# Editing an antibody against a Leifsonia A/B barrel protein

An arginine-rich helix and its neighbouring strand pose a mixed chemical problem: a binder must accommodate long, positively charged side chains while covering the uncharged surface between them. The site belongs to a stress-response A/B barrel domain-containing protein from Leifsonia xyli subsp. xyli. All structures and binding effects here, however plausible, are computed rather than measured.

Target sequence: MTIRHVVMLKLATEDPSERAEQVARIKAGIESLPAVVPEILSFEVGINALFSGENHDVVLIGDFADAEALQRYVDAPAHREIAGYIRTVVRGRSAVDFEL

Starting antibody Fv: VH: QVQLVQSGAEVRKPGASVKVSCKASGDTLRNHGYSWVRQAPGQGLEWMGSIFPKYGVTAYAQKFQGRVTITADESTSTAYMELSSLRSEDTAIYYCARLDLEDTEADSWGKGTLVTVSS VL: DIQMTQSPSTLSASIGDRVTITCRASEGISNYLAWYQQKPGKAPKLLIYKASTLQSGAPSRFSGSGSGTDFTLTISSLQPDDFATYYCQQYYPNILTFGGGTKLEIK

Computed backbone of the complex, before any changes:
Amino acid sequence: MTIRHVVMLKLATEDPSERAEQVARIKAGIESLPAVVPEILSFEVGINALFSGENHDVVLIGDFADAEALQRYVDAPAHREIAGYIRTVVRGRSAVDFEL
Amino acid sequence: QVQLVQSGAEVRKPGASVKVSCKASGDTLRNHGYSWVRQAPGQGLEWMGSIFPKYGVTAYAQKFQGRVTITADESTSTAYMELSSLRSEDTAIYYCARLDLEDTEADSWGKGTLVTVSS
Amino acid sequence: DIQMTQSPSTLSASIGDRVTITCRASEGISNYLAWYQQKPGKAPKLLIYKASTLQSGAPSRFSGSGSGTDFTLTISSLQPDDFATYYCQQYYPNILTFGGGTKLEIK
């Protein structure tokens, strides 16, 4: 059934200016995906507002029709571009995929 | 097939700087990431930092922050590593390694550049 | 930073032996673990990535296993060409960390 894909990212940089720039780039990149990846039923990007240093910096929440749709999203060229950038700037990634 | 060709051995005095080059033949720098890894005599491998030209990202190991600068020149397909304020413990072989953009494992390595720091 | 603890530091073995080398991460790294082989005077060579995927051209007697924090490299039947130093490396996400190495010597 519908899968909710939740990913939290912690950036590697300790510089606040660099973090803000990277967070903005991640948010813009992720928010561009629904226009070109039809498997995305909904997508939301949240920026951490509290307890910087302890909390992760960004959360993304997406809904997909099933596991196969999530896999097609993972393999989509547009997603792979943004994911490639993300991998170069994060020091931590946590994810939960659950059925609604 | 990529080949990573590194510059020749260097000898430096303490307090000096050294810049090592790594030319990637067979492809452009934008298609991969590049890491610098060093190995002191009889010691293990130590990551220094990486550059990802496609994304405009450079990352440094905390130990080397402030002393290492990694750059890339896409017109010559060459990555560079500069280490400043050299000490005798910086004597090592310095390797460049090519990283896959998907998984960032090091799939190709240069032959290494010996840097010797002595008085 | 993630610490990688590799053991043993030195291992003596005979041709034909089954050899295991272990690597432990200080925190979970999923399957983002590579194994490298290095011979004296040579650059490291990628052997295994994603904990268990054999690099193209690497001998099938090499295998990797594990996920999370505990990883193992196995050589099923040791050959003369396998006497070398082996390094594990975590490579996800942005910060790379090598284990201290295991020198595999002929007994």

Numbering is sequential along each chain. H: and L: mark the antibody's heavy and light chains, and unprefixed residues belong to the target. The starting design is the first lead.

## 1. L:Tyr32 and L:Asn94

The edits are L:tyrosine 32 to glutamate and L:asparagine 94 to glutamine. Predicted affinity improves over the start. In CDR-L1, L:Tyr32 has no stable contact, whereas L:Glu32 forms a salt bridge with Arg87, replacing one from H:Glu102. In CDR-L3, L:Gln94 still packs and hydrogen-bonds with Thr88 but leaves Ala12. The new charge pairing plausibly helps, although neither edit is tested alone. Both carry forward.

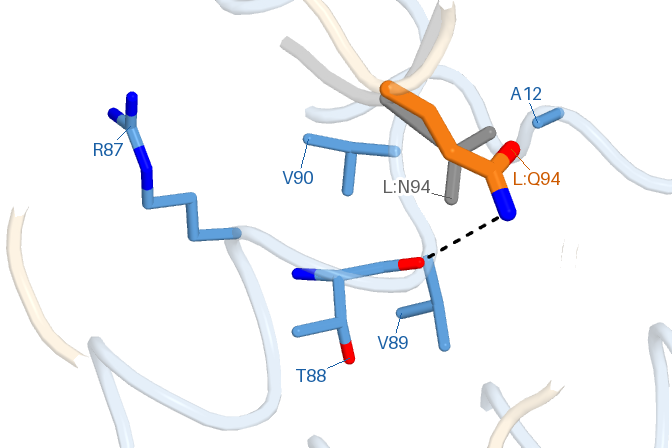
L:Asn94 to glutamine near Ala12 and Thr88, with the old side chain gray, the new one orange and target residues blue. Throughout, dashed lines are the polar contacts of just the one model drawn; the text counts only contacts that most of the models share.

## 2. H:Tyr55 and L:Tyr92

For H:tyrosine 55 to glycine with L:tyrosine 92 to histidine, our model estimates greatly diminished binding and gives no reliable pose. In the current lead, H:Tyr55 of CDR-H2 lies against Gly84, Tyr85 and Thr88, while its backbone hydrogen-bonds to Arg25. L:Tyr92 only grazes Arg93, so losing the ring that covers the helix is the likelier cause.

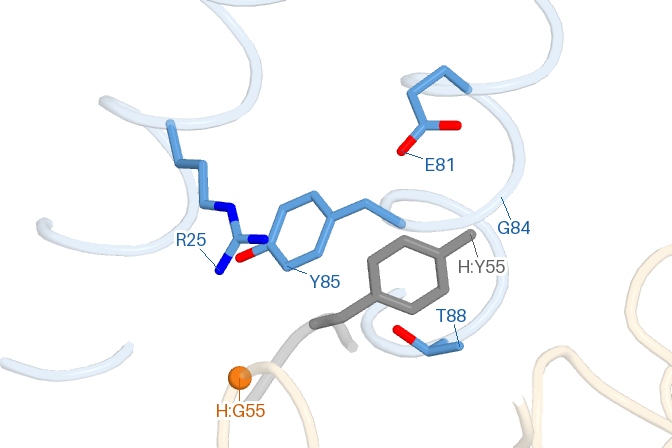
H:Tyr55 to glycine, overlaid on the earlier pose near Gly84, Tyr85 and Thr88.

## 3. H:Lys54 and H:Val57

With H:lysine 54 to arginine and H:valine 57 to proline, the predicted binding outlook is strongly negative, and the pose is uncertain. In the lead, H:Lys54 pairs with Glu81, and H:Val57 packs against Tyr85, Thr88 and Val89. Arginine preserves the charge, so suspicion falls on proline, which may distort CDR-H2.

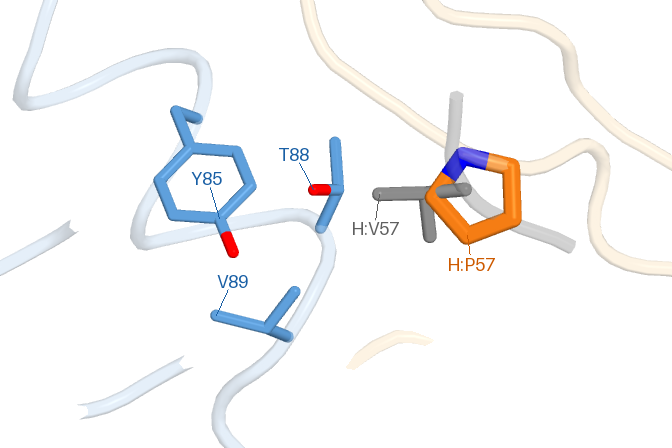
H:Val57 to proline near Tyr85, Thr88 and Val89.

## 4. H:Lys54 and L:Pro93

This candidate changes H:lysine 54 to tyrosine and L:proline 93 to valine. Predicted affinity rises substantially. H:Tyr54 gives up the Glu81 salt bridge and only brushes Glu81 and Arg25. L:Val93 covers Val90 as well as Arg91, and Arg93 gains a salt bridge from L:Glu32 and packing from L:Tyr92. Valine may seat CDR-L3 better along the strand, while removing lysine may suit the positive surface. Both edits carry forward.

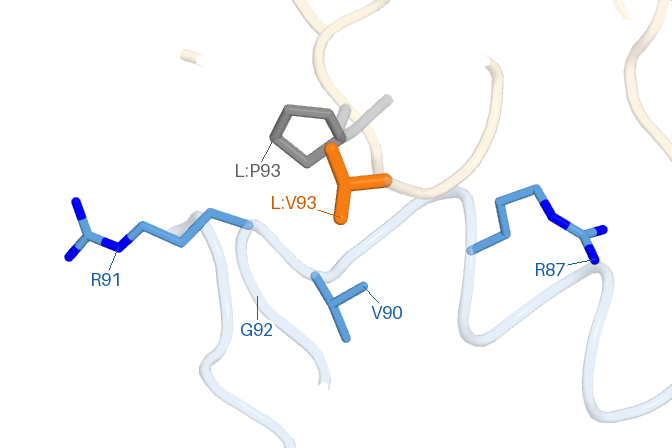
L:Pro93 to valine near Val90 and Arg91.

## 5. H:Tyr55 and H:Asp103

For H:tyrosine 55 to asparagine with H:aspartate 103 to threonine, the model estimates much weaker binding, without a dependable pose. Asparagine is probably too small and polar to replace the ring on the helix. Threonine also removes the charge that pairs H:Asp103, in CDR-H3, with Arg80.

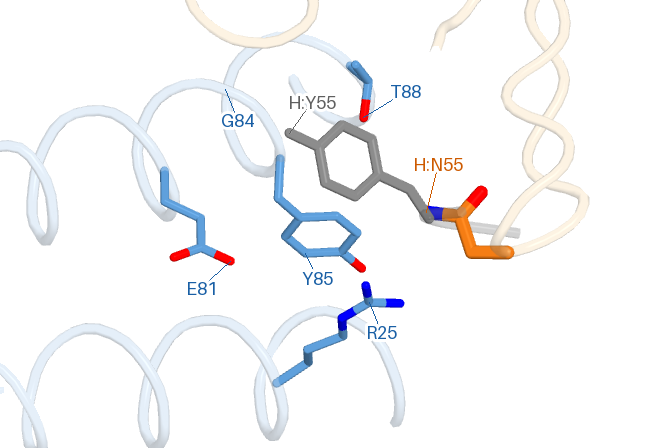
H:Tyr55 to asparagine, overlaid on the earlier pose near Gly84, Tyr85 and Thr88.

## 6. H:Tyr55 and H:Glu102

Changing H:tyrosine 55 to arginine and H:glutamate 102 to methionine gives a strongly negative binding forecast and no trustworthy pose. Arginine puts a flexible cation near Arg25 in place of a flat ring, and methionine cannot keep H:Glu102's salt bridge to Arg80. Either could contribute.

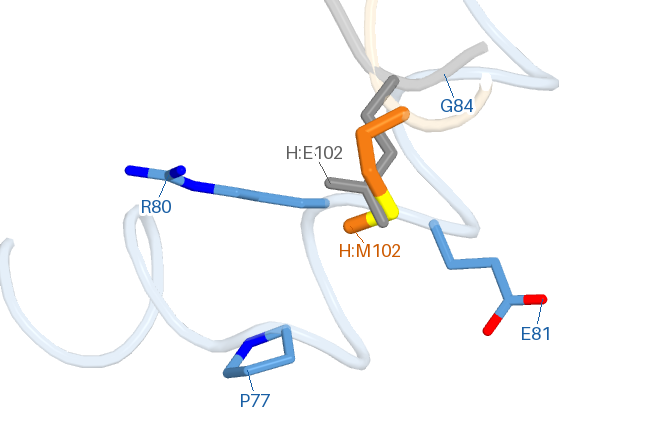
H:Glu102 to methionine near Arg80 and Glu81.

## 7. H:Glu102 and H:Thr104

The edits are H:glutamate 102 to serine and H:threonine 104 to glutamine. Predicted affinity improves over the current lead. H:Ser102 loses the Arg80 salt bridge but keeps the packing there and the hydrogen bond from its backbone to Arg87. H:Gln104 rests against Arg87, as threonine does. H:Tyr54 now packs against Glu81, and H:Tyr55 hydrogen-bonds to that residue's backbone, suggesting that a smaller residue 102 lets the loops settle closer. Both edits carry forward.

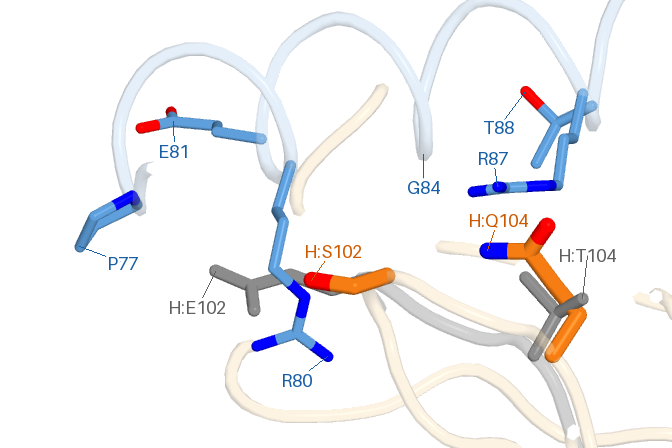
H:Glu102 to serine and H:Thr104 to glutamine near Arg80 and Arg87.

## 8. H:Pro53 and L:Ser30

For H:proline 53 to leucine with L:serine 30 to aspartate, the model estimates essentially unchanged binding. Neither position holds a stable contact before or after, so the added negative charge finds no arginine partner. The lead stands.

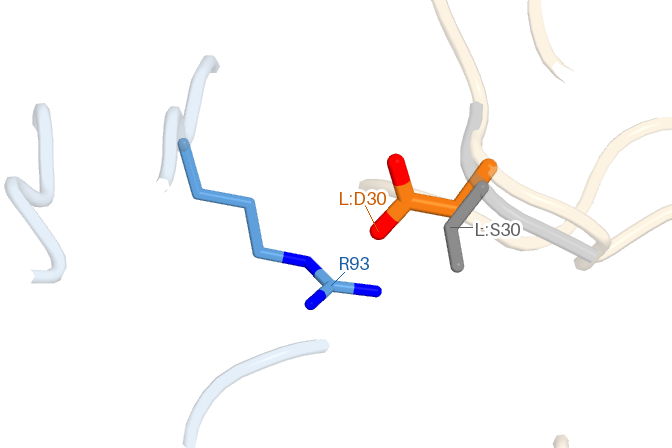
L:Ser30 to aspartate, shown with Arg93.

## 9. H:Tyr54 and L:Val93

With H:tyrosine 54 to asparagine and L:valine 93 to tyrosine, the predicted outlook for binding is strongly negative. H:Asn54 loses tyrosine's packing and hydrogen bond with Glu81. L:Tyr93 reaches further, to Gly92 and the Arg93 backbone, but Arg93 loses its L:Glu32 salt bridge and a hydrogen bond from L:Tyr92. The larger ring may gain contacts at its neighbours' expense.

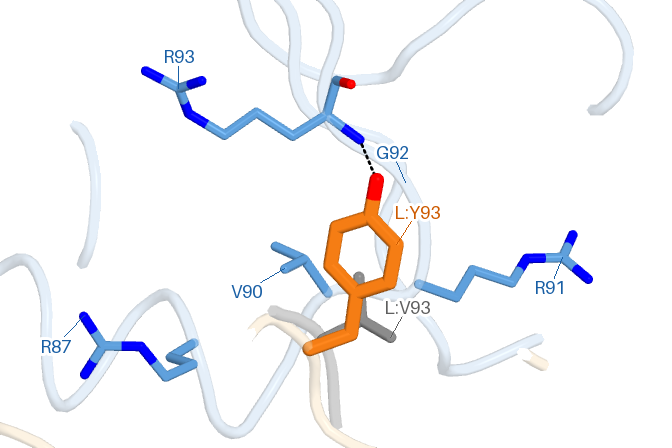
L:Val93 to tyrosine along Val90 to Arg93.

## 10. L:Val93 and L:Gln94

This candidate changes L:valine 93 to tryptophan and L:glutamine 94 to valine. Predicted affinity declines sharply. L:Trp93 adds packing against Arg87 and Arg93. L:Val94 keeps backbone bonds to Arg87 and Val90, but loses glutamine's hydrogen bond to the Thr88 backbone and its regained Ala12 contact. H:Tyr55 also loses two hydrogen bonds to the helix, suggesting that the whole interface shifts.

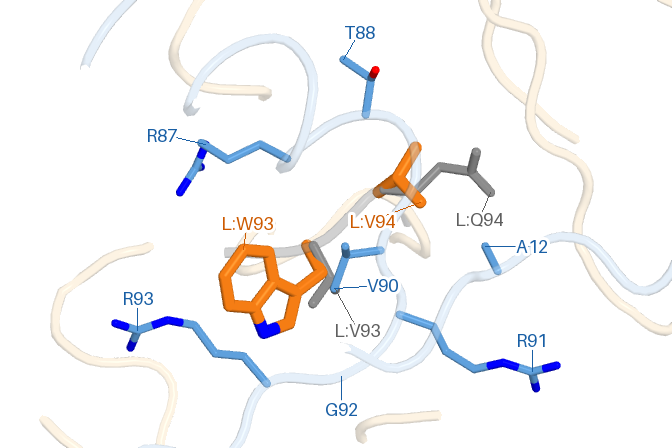
L:Val93 to tryptophan and L:Gln94 to valine near Thr88, Val90 and Arg91.

## 11. H:Asp103 and L:Tyr92

For H:aspartate 103 to valine with L:tyrosine 92 to phenylalanine, the model estimates little change in binding. H:Val103 forfeits the Arg80 salt bridge, but L:Lys50 no longer sits near that like charge, a possible compensation. L:Phe92 loses a hydrogen bond to the Arg93 backbone while keeping the ring packing and its own backbone bond. The lead stands.

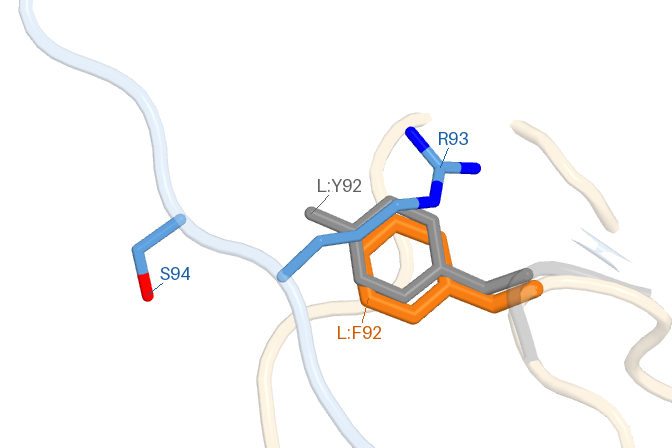
L:Tyr92 to phenylalanine near Arg93 and Ser94.

## 12. H:Phe52 and L:Glu32

Changing H:phenylalanine 52 to glutamate and L:glutamate 32 to isoleucine gives a strongly negative binding forecast and no reliable pose. The first edit puts a charge where a ring packs against Thr88. The second removes the acid bridging Arg87 and Arg93. Both are plausible mismatches.

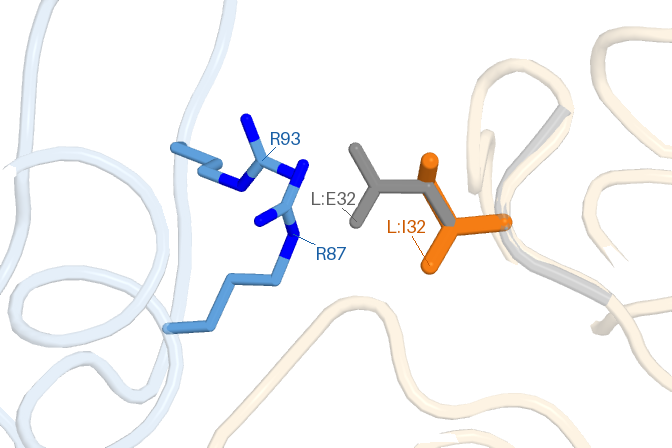
L:Glu32 to isoleucine, overlaid on the earlier pose near Arg87 and Arg93.

## 13. H:Tyr55 and H:Val57

The edits are H:tyrosine 55 to leucine and H:valine 57 to arginine. Predicted affinity falls far below the lead's, and the pose is unresolved. Leucine is hydrophobic but lacks tyrosine's flat face and hydrogen-bonding hydroxyl. Arginine brings bulk and charge to valine's contact with Tyr85 and Thr88, probably compounding the problem.

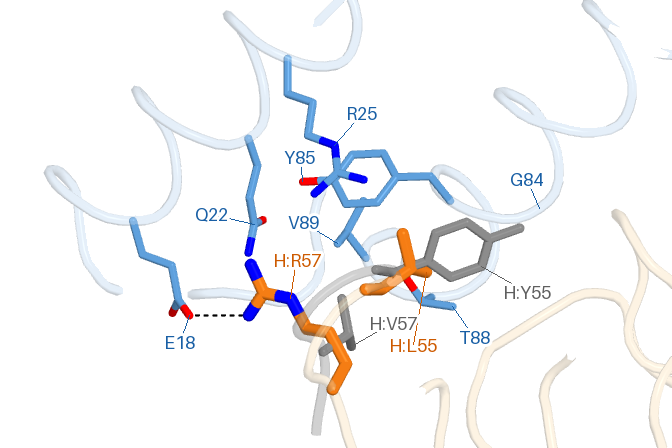
H:Tyr55 to leucine and H:Val57 to arginine near Arg25, Tyr85 and Thr88.

## 14. H:Ser102 and H:Asp103

For H:serine 102 to arginine with H:aspartate 103 to isoleucine, the model estimates greatly diminished binding. H:Arg102 keeps serine's contacts, while H:Ile103 loses the Arg80 salt bridge. Since candidate 11 tolerates that loss, the likelier cause is the new positive charge beside Arg80 and Arg87.

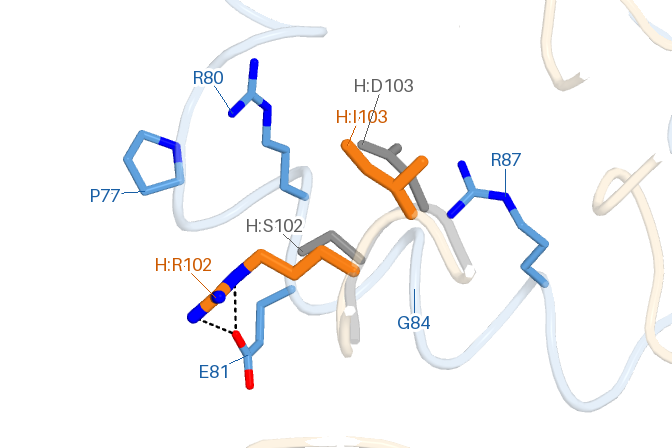
H:Ser102 to arginine and H:Asp103 to isoleucine near Arg80 and Arg87.

## 15. H:Val57 and L:Val93

With H:valine 57 to threonine and L:valine 93 to proline, the predicted binding outlook is strongly negative. H:Thr57 keeps valine's packing and adds a hydrogen bond to Thr88. L:Pro93 loses Val90, and both H:Gln104 and L:Glu32 stop packing against Arg87. Read with candidate 4, this suggests that valine suits L:93 better than proline, although neither comparison isolates it.

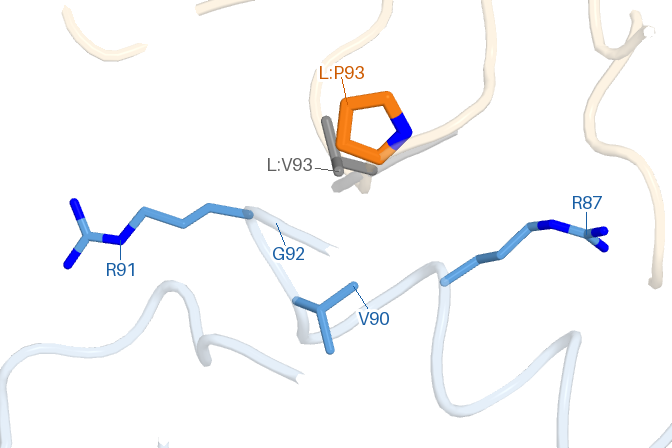
L:Val93 to proline near Val90 and Arg91.

## What this target wants from a binder

Candidate 7 is the best design overall, with a confidently modelled interface and far stronger predicted binding than the start.

Final sequence: VH: QVQLVQSGAEVRKPGASVKVSCKASGDTLRNHGYSWVRQAPGQGLEWMGSIFPYYGVTAYAQKFQGRVTITADESTSTAYMELSSLRSEDTAIYYCARLDLSDQEADSWGKGTLVTVSS VL: DIQMTQSPSTLSASIGDRVTITCRASEGISNELAWYQQKPGKAPKLLIYKASTLQSGAPSRFSGSGSGTDFTLTISSLQPDDFATYYCQQYYVQILTFGGGTKLEIK

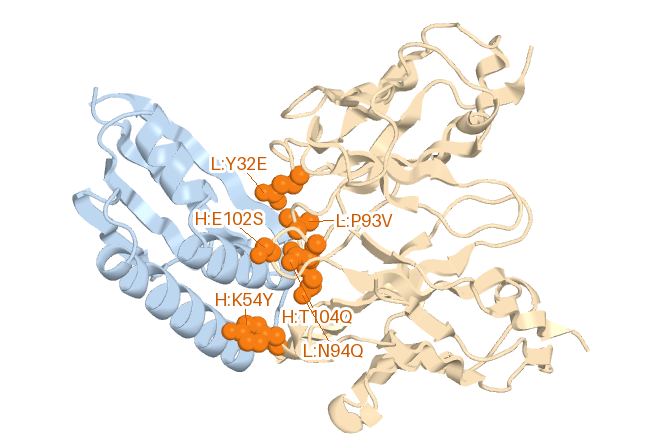
The final complex, with the target pale blue, the binder pale orange and side chains that differ from the start as orange spheres.

Because edits come in pairs, single-position preferences remain inferences. On the helix, the predictions favor tyrosine at H:55 over Gly84, Tyr85 and Thr88, since every candidate replacing it loses a reliable pose. Around it they favor H:Phe52 and a compact, nonpolar H:Val57 against Thr88, and H:Tyr54 against Glu81.

At the arginines, they favor an acid at L:32 bridging Arg87 and Arg93, a small, neutral H:Ser102 together with H:Gln104, and an aromatic ring at L:92. Salt bridges to Arg80 appear dispensable. Along the strand and the loop before it, they favor valine at L:93 against Val90 and Arg91, and glutamine at L:94 reaching the Thr88 backbone.

The predictions disfavor added positive charge near the arginines, charge on the Thr88 patch, proline at H:57 or L:93, and large rings at L:93, whose extra contacts coincide with lost hydrogen bonds elsewhere.